Changing a nanobody's contacts with a histidine kinase from Bacillales

The target is a histidine kinase from Bacillales, and the sequence here may be only one domain of it.

Target sequence: MMTVKPILMGAENPEGLKLEDVLDQLCNEVAHKINKIINDPSPQAKLVVRNNQAIIEHLGAAAVLQKSSYVVLDAMKANEGPTGQPRIGNTNS

Starting nanobody, numbered sequentially along the chain: EVQLVESGGGLVQAGGSLRLSCVASGIDLEDSLLAWYRQPPGNERDWVATIYRVTPYYADSVKGRFTVSRDNAKNTLYLQMNSLEPEDTATYYCWDYFNNIWGQGTLVTVSS

Here is the predicted structure of the unmutated complex.
């Protein structure tokens, strides 16, 4: 009965979050987790720091891919304008 | 070679200001997640500030006094330190989380 609410913004969820904002938030939050325990000498804390550092490296790679997709999608919007509907800059004449 | 080099440390009176720089070579800081840490004499490294893109975060002890920023054209991370207190005395390090690289550090001494 319960459905999982989408996190990401889209046509069917216009109030959702942008993927770039979610990635940015995750990067900052994982970094904060590292910052809080970086000096804990326990083997458990050192393992968590190592794993979170690897997670941040993956999130960084994901952010690069997201930026690449954004550039392509933005270029497609620019090309969609010529279908007989030029953008109107000034019409008061 | 990939390295981060901090500079701008020195001796300053309490209430004074300093600006630290962290210059990267061999890597591009523009899209990276960056931090400042500091190590007080005889103590462990403490987190100071983090910046990703344009969004900074600060440790409570420096909030309102320190400002982290980045100049992508110069491939440089900055830490503007104002209203310095003797407790801010430390070696300051920059860290690039995405590349997992630390700088060598720059010493800041705040005298009363």
């Amino acid at each position: 009965m319960m459905t999982v609410k989408p996190i990401l913004m889209g046509a069917e969820n216009p109030e959702g979050l942008k993927l770039e904002d979610v990635l940015d938030q995750l990067c900052n939050e994982v970094a904060h987790k590292i910052n809080k325990i970086i000096n804990d000498p326990s083997p458990q804390a050192k393992l968590v720091v190592r794993n979170n550092q690897a997670i941040i490296e993956h999130l960084g790679a994901a952010a690069v891919l997201q930026k690449s997709s954004y550039v392509v999608l933005d270029a497609m919007k620019a090309n969609e304008g010529p279908t007989g509907q030029p953008r109107i800059g000034n019409t008061n004449s | 070679e990939v390295q981060l080099v901090e500079s701008g440390g020195g001796l300053v009176q309490a209430g004074g200001s300093l600006r630290l720089s962290c210059v990267a070579s061999g890597i591009d800081l523009e899209d990276s997640l960056l931090a400042w840490y500091r190590q007080p004499p005889g103590n462990e490294r403490d987190w100071v500030a983090t910046i990703y893109r344009v969004t900074p975060y600060y440790a409570d002890s420096v909030k309102g006094r320190f400002t982290v920023s980045r100049d992508n054209a110069k491939n440089t991370l900055y830490l503007q330190m104002n209203s310095l207190e003797p407790e801010d005395t430390a070696t300051y390090y920059c860290w690039d989380y995405f590349n997992n690289i630390w700088g060598q550090g720059t010493l800041v001494t705040v005298s009363s």

Every structure and every binding effect described here was computed; nothing was measured.

The first variant carried two mutations in the third binding loop (CDR3), Phe98→Tyr and Asn100→Tyr. It was predicted to bind far more weakly, so the starting design stayed the current lead. In that lead, binder Phe98 sat against target Cys27, Ile56 and Gly60, while Asn100 lay on target Gln53. The model could not place the variant reliably. One possible reason is that Tyr98 brings a polar hydroxyl to a largely nonpolar patch.

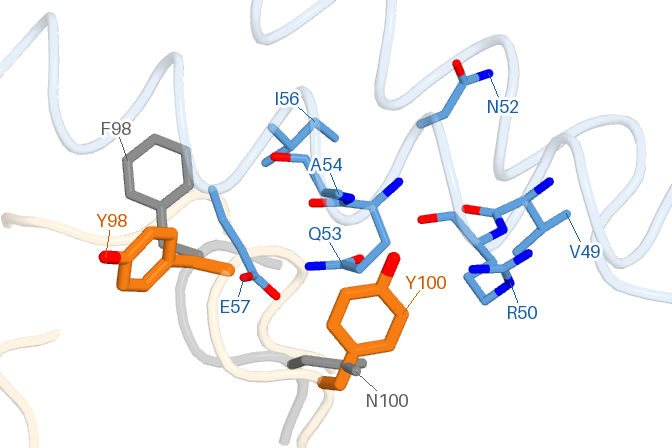
The Phe98→Tyr and Asn100→Tyr variant laid onto the earlier design's pose, with old side chains in gray, new ones in orange and target residues, including Gln53, Ile56 and Glu57, in blue. Dashes in these pictures mark polar contacts in a single prediction; the text counts only contacts that most of the models share.

The next variant changed two other CDR3 residues, Trp95→Glu and Tyr97→Phe. Predicted affinity decreased sharply, and neither mutation was kept. Trp95 had covered target Ile34 and Ile38. Tyr97 had touched Ala31, Ile34 and Ile56, with hydrogen bonds to Asn35 and, through its backbone, to Gln53. No trustworthy pose emerged for the variant. A negative charge at 95 probably suits two isoleucines poorly, though the pairing leaves each mutation's share unknown.

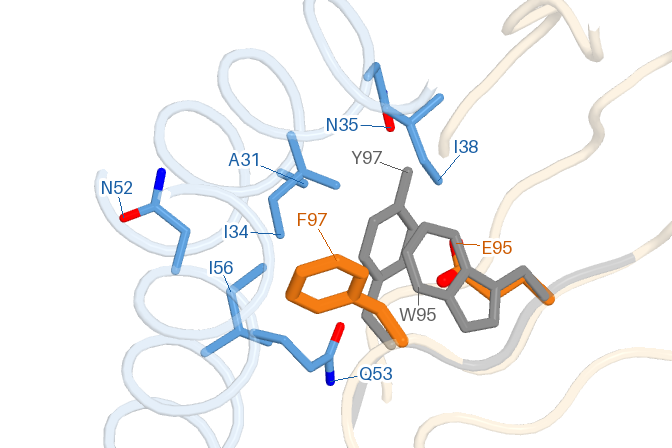
The Trp95→Glu and Tyr97→Phe variant laid onto the earlier design's pose, near target Ile34, Asn35, Ile38 and Gln53.

Leu33→Lys in CDR1 was then combined with Tyr57→His in CDR2. This variant came out behind in the prediction, by a plain margin, and the lead was unchanged. Leu33 had nestled among target Cys27, Ala31 and Ile56, and Tyr57 had rested on Asn28. The variant's own contacts could not be modelled with confidence. Lysine's charge would be expected to fit badly among those mostly nonpolar neighbors.

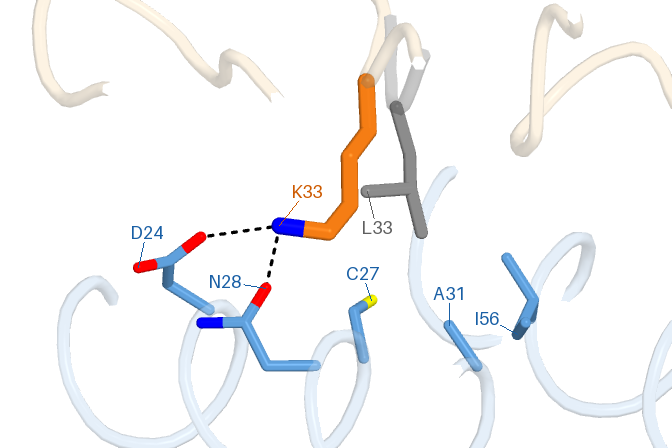
Leu33→Lys beside target Cys27, Asn28, Ala31 and Ile56.

Asp28→Thr in CDR1 and Phe98→Trp in CDR3 came next. Together they were expected to hurt binding badly, and both were dropped. Asp28 had no lasting contact with the target, whereas Phe98 held its place against Cys27, Ile56 and Gly60. The new arrangement was uncertain. Tryptophan is larger than phenylalanine, so it may have been too big for this spot.

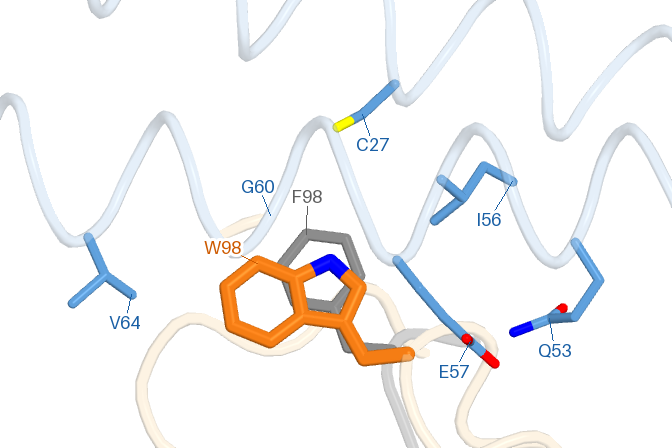
Phe98→Trp near target Cys27, Ile56, Glu57 and Gly60.

Asp28→Thr returned, this time with Arg53→Asn in CDR2. The variant was predicted to bind much more weakly, leaving the lead as it was. Arg53 had formed a salt bridge with target Asp24. Although the model gave no dependable picture of Asn53, asparagine is uncharged and cannot form that ionic pair, which may explain much of the loss.

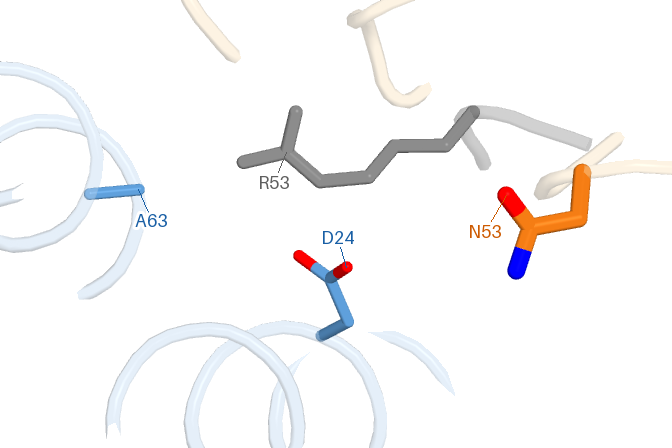
Arg53→Asn facing target Asp24 and Ala63.

Another variant joined Asp31→Thr in CDR1 to Arg53→Ser in CDR2. Predicted affinity again fell by a large amount, and neither mutation was carried forward. Asp31 had paired with target Lys67 and Arg53 with target Asp24. Both replacements are neutral, so the likely cost was two salt bridges, although the variant itself had no reliable pose.

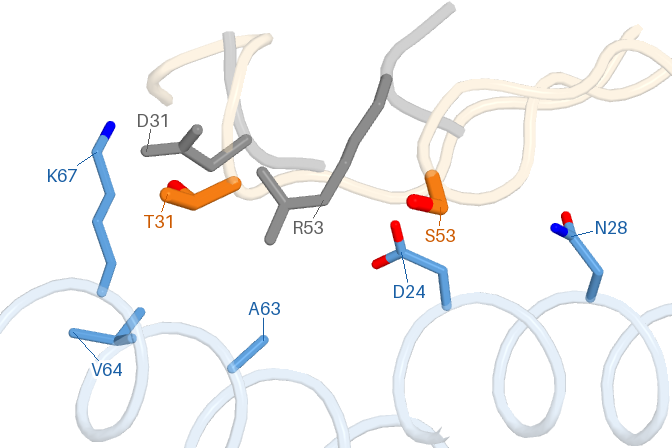
The Asp31→Thr and Arg53→Ser variant laid onto the earlier design's pose, near target Asp24 and Lys67.

Tyr57→Ser in CDR2 was paired with Tyr97→Arg in CDR3. The variant came out far behind in the prediction, and the lead stood. Tyr57 had touched only target Asn28; Tyr97 had the wider set of contacts, with Ala31, Ile34, Asn35, Gln53 and Ile56. With no dependable model of the new side chains, the contacts cannot show which mutation did the damage.

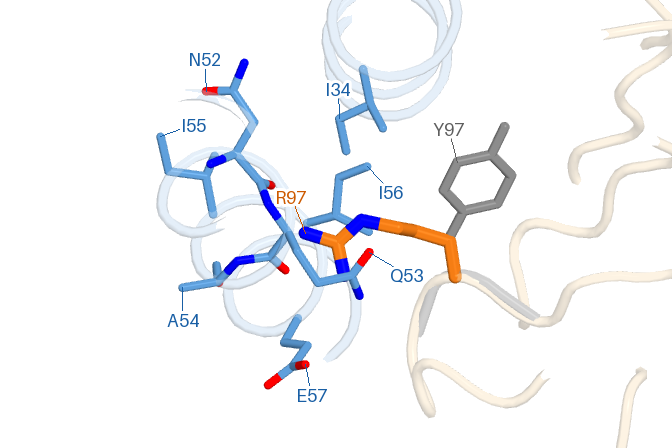
Tyr97→Arg laid onto the earlier design's pose, near target Ile34, Gln53, Ile56 and Glu57.

Tyr52→Arg in CDR2 was tried with Trp95→Gln in CDR3. This variant was predicted to bind more tightly and became the current lead, with both mutations carried forward. Tyr52 had lain against target Asp24, Cys27 and Asn28; Arg52 kept to Asp24 and added a salt bridge. Gln95 gave up Ile34 and Ile38 for a hydrogen bond to Gln53. Asn100 also gained contact with Glu57, while Thr50 lost its hydrogen bond to Asn35. The opposite charges of Arg52 and Asp24 probably helped, but the two mutations were not separated.

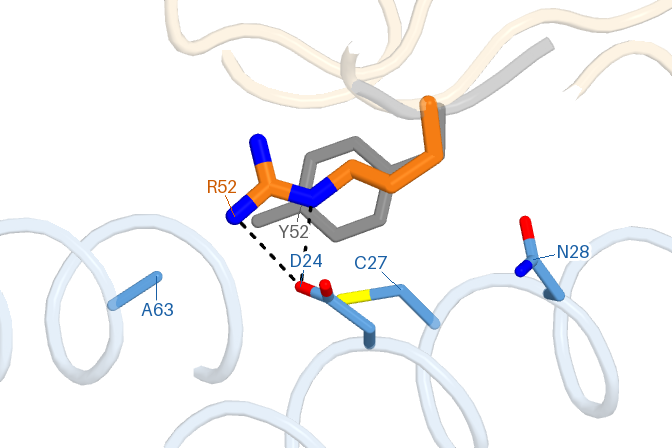
Tyr52→Arg near target Asp24, Cys27 and Asn28.

On this new lead, Asp31→Lys in CDR1 was combined with Asn100→His in CDR3. The variant was expected to bind far more weakly, and neither mutation was kept. Asp31 had its salt bridge with target Lys67, and Asn100 had hydrogen bonds to Gln53 and Glu57. The variant's pose was too uncertain to read, but Lys31 would set one positive charge toward another, a likely source of repulsion.

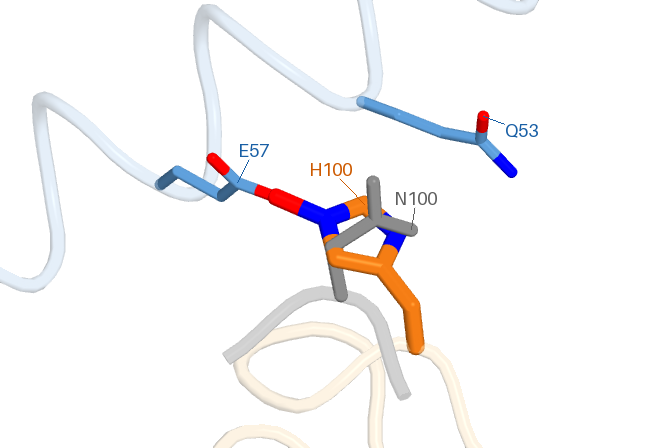
Asn100→His beside target Gln53 and Glu57.

Arg53→Trp and Tyr57→Met, both in CDR2, followed. Predicted affinity decreased greatly, so the lead kept Arg53 and Tyr57. The first had been paired with target Asp24, and the second had rested on Asn28. Tryptophan is bulky but uncharged, and presumably could not replace the salt bridge; the model offered no firm view of where it went.

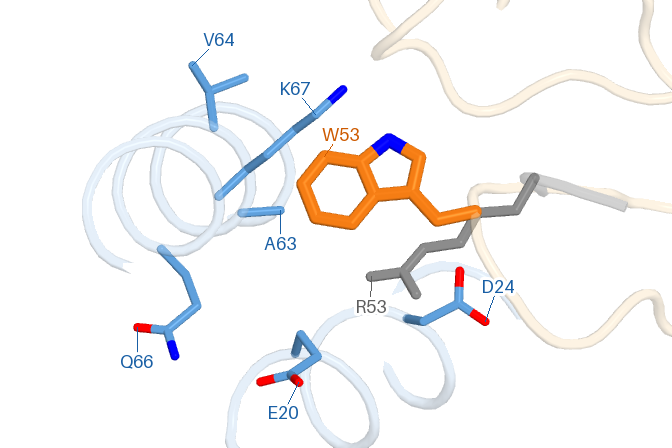
Arg53→Trp near target Glu20, Asp24, Ala63 and Lys67.

Tyr97→Val and Phe98→Tyr then changed two neighbors in CDR3. The pair was predicted to weaken binding severely and was discarded. Tyr97 had been touching target Ala31 and Ile56 and hydrogen bonding to Asn35 and Gln53; Phe98 still covered Cys27, Ile56 and Gly60. No contacts could be assigned confidently afterward. As before, the added hydroxyl of Tyr98 may have been unwelcome, but Val97 could equally be to blame.

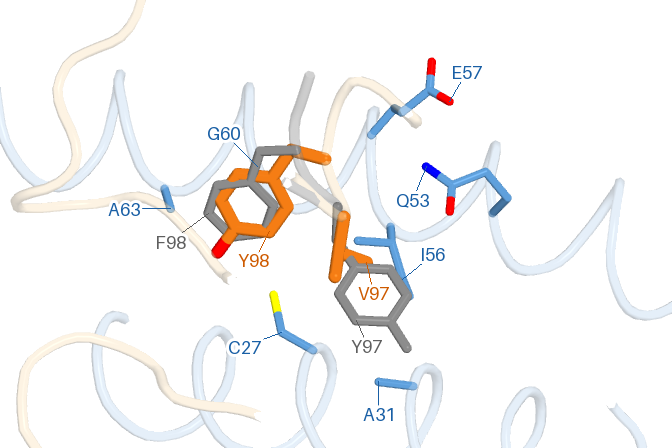
The Tyr97→Val and Phe98→Tyr variant laid onto the earlier design's pose, near target Cys27, Ala31, Gln53 and Ile56.

Tyr97→Phe came back alongside Asn100→Leu. This variant, too, came out far behind in the prediction, and the lead did not change. Asn100 had hydrogen bonds to target Gln53 and Glu57. Leucine's nonpolar side chain cannot make such bonds, a plausible part of the loss, although Phe97 changed at the same time and the resulting pose was unclear.

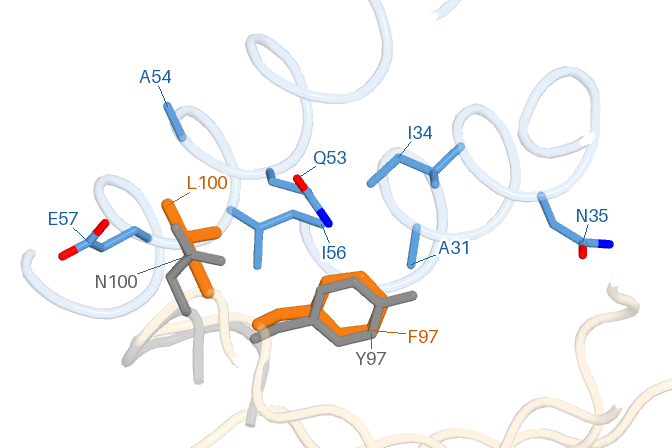
Tyr97→Phe and Asn100→Leu near target Asn35, Gln53, Ile56 and Glu57.

Tyr57→Ser was next paired with Tyr97→Lys. The combination was predicted to bind more tightly, and both mutations joined the lead. Ser57 lost the contact with target Asn28. Lys97 gave up the hydrogen bond to Asn35 yet still lay against Ala31 and Ile56, and its backbone kept the hydrogen bond to Gln53. Arg53 gained closer contact with Asp24. Lysine's long carbon chain may let it keep the nonpolar contacts. Arg97 had failed beside the same Ser57, but in an earlier lead, so the comparison is not clean.

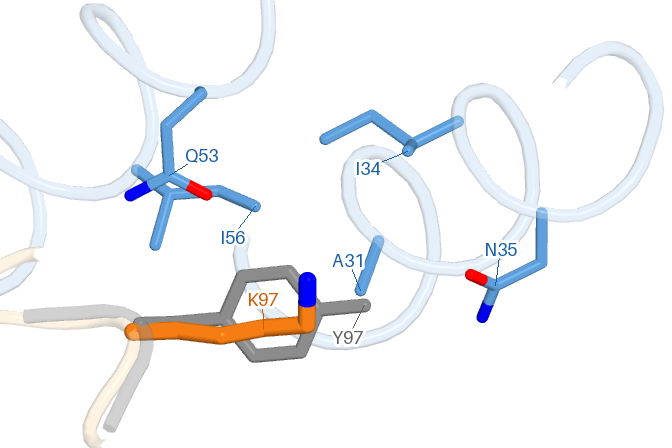
Tyr97→Lys near target Ala31, Asn35, Gln53 and Ile56.

Lys97→Ala and Asn100→Phe were then made together in CDR3. They were expected to hurt binding badly, and the lead retained Lys97 and Asn100. Lys97 had reached target Ala31 and Ile56, while Asn100 had lain against Gln53 and Glu57. A large nonpolar ring at 100 probably suits those polar neighbors poorly, and alanine is much shorter than lysine. The variant had no settled pose to divide the blame.

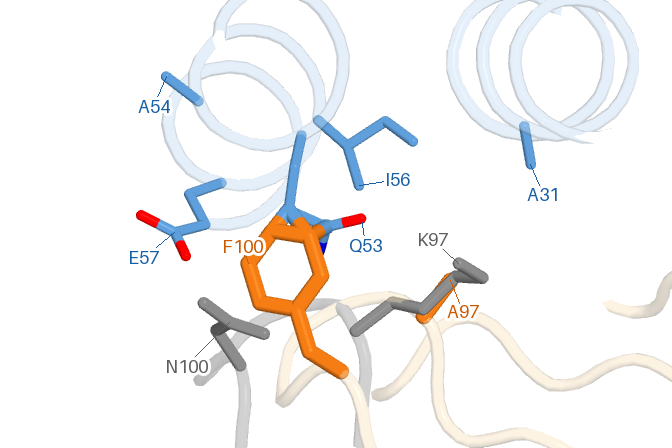
Lys97→Ala and Asn100→Phe near target Ala31, Gln53, Ile56 and Glu57.

Leu33→Met in CDR1 was combined with Asn99→Lys in CDR3. The variant came out ahead in the prediction, and both mutations were carried forward. Met33 kept hold of target Cys27 and added Asn28, while Lys97 lost its contact with Ala31. Residue 99 had no steady contact before or after. Methionine's longer nonpolar side chain may account for the extra reach, but Lys99's contribution remains unknown.

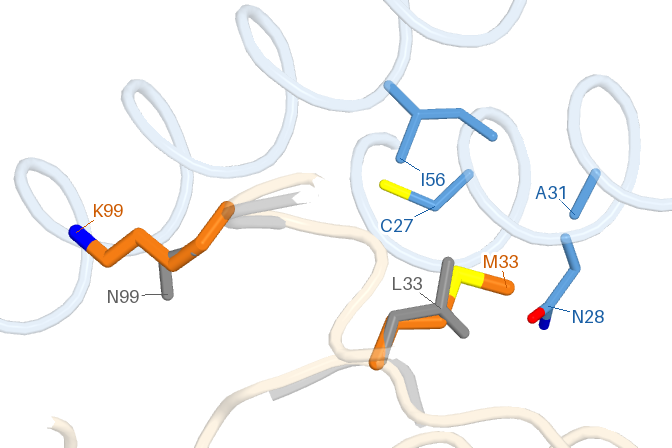
Leu33→Met and Asn99→Lys near target Cys27, Asn28, Ala31 and Ile56.

Arg53→Gly in CDR2 was tested with Phe98→Thr in CDR3. Binding was predicted to be much weaker, and both mutations were rejected. Arg53 had its salt bridge with target Asp24, and Phe98 its contacts with Cys27, Ile56 and Gly60. Glycine has no side chain to offer Asp24, and threonine is smaller and more polar than phenylalanine; either could have contributed to a variant the model could not place.

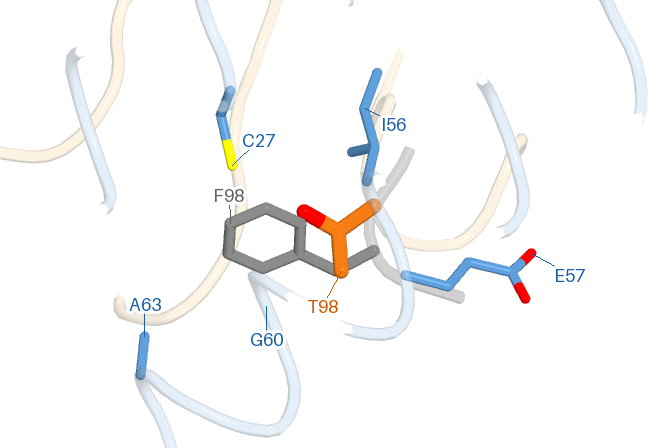
Phe98→Thr near target Cys27, Ile56, Glu57 and Gly60.

Arg53→Gly appeared again, now with Asn100→Ala. Predicted affinity dropped steeply once more, and the lead was untouched. Besides the Arg53 pairing with target Asp24, the variant put at risk Asn100's contacts with Gln53 and Glu57, including a hydrogen bond to Glu57. Alanine's side chain cannot form that bond. No reliable pose was available to show what remained.

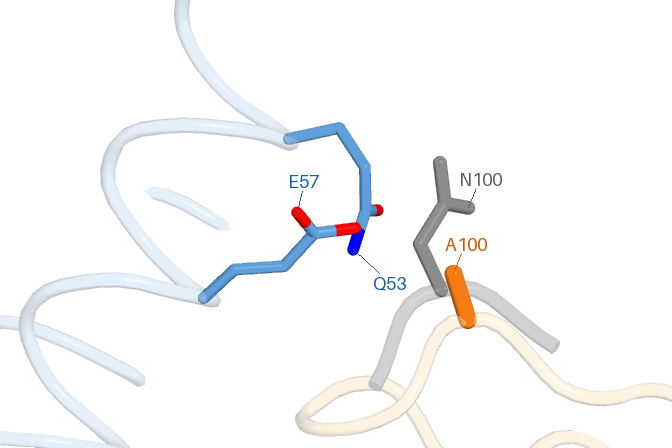
Asn100→Ala beside target Gln53 and Glu57.

Thr50→Ser and Arg52→Lys, both in CDR2, made a conservative-looking pair. Even so, the variant was predicted to bind far more weakly, and neither mutation was adopted. Thr50 had only a marginal contact with target Asn35, which Ser50 lost. Lys52 kept both the contact and the salt bridge with Asp24. These small differences do not explain so large a drop.

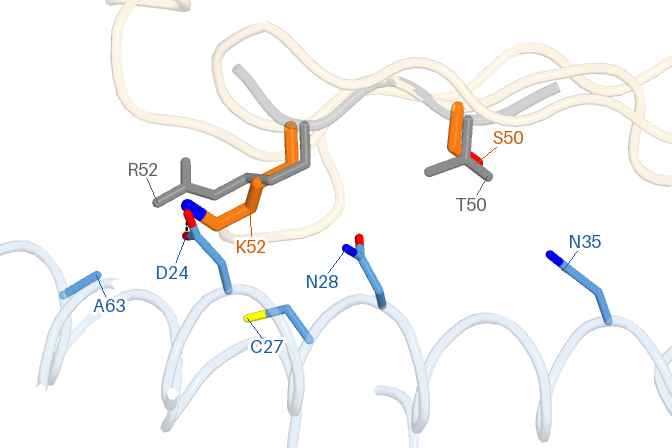
Thr50→Ser and Arg52→Lys near target Asp24, Cys27, Asn28 and Asn35.

The overall best design therefore carried Leu33→Met, Tyr52→Arg, Tyr57→Ser, Trp95→Gln, Tyr97→Lys and Asn99→Lys. It was predicted to bind far more tightly than the starting nanobody.

Final design: EVQLVESGGGLVQAGGSLRLSCVASGIDLEDSMLAWYRQPPGNERDWVATIRRVTPSYADSVKGRFTVSRDNAKNTLYLQMNSLEPEDTATYYCQDKFKNIWGQGTLVTVSS

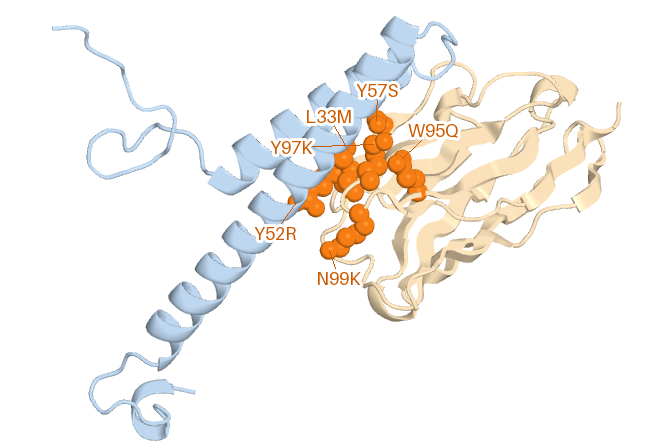
The whole final complex, with the target in pale blue, the binder in pale orange and the side chains that differ from the start as orange spheres.

What does this target want from a binder? The predictions favor charges that match its own. Arginine at binder positions 52 and 53 faces target Asp24, and every replacement tried at 53 (Asn, Ser, Trp, Gly) fared far worse, always alongside another mutation. Lys52 also fared badly despite keeping its salt bridge, so charge alone may not be enough. Aspartate at 31 suits target Lys67; neutral or positive substitutes are best avoided.

Between the charges, the predictions favor a nonpolar side chain at 33, with methionine in the best design and lysine disfavored. They also favor phenylalanine at 98, near Cys27, Ile56 and Gly60: Tyr, Trp and Thr all came out far behind. Asparagine at 100, small and polar, suits Gln53 and Glu57 better than any of the larger, nonpolar or shorter replacements tried.

At 95, neutral, polar glutamine is favored over glutamate, and at 97 lysine did well where Phe, Arg, Val and Ala did not. Position 57 tolerated serine in the best design, so its contact with Asn28 seems dispensable there. Since the mutations always came in pairs, these remain predicted preferences rather than isolated effects.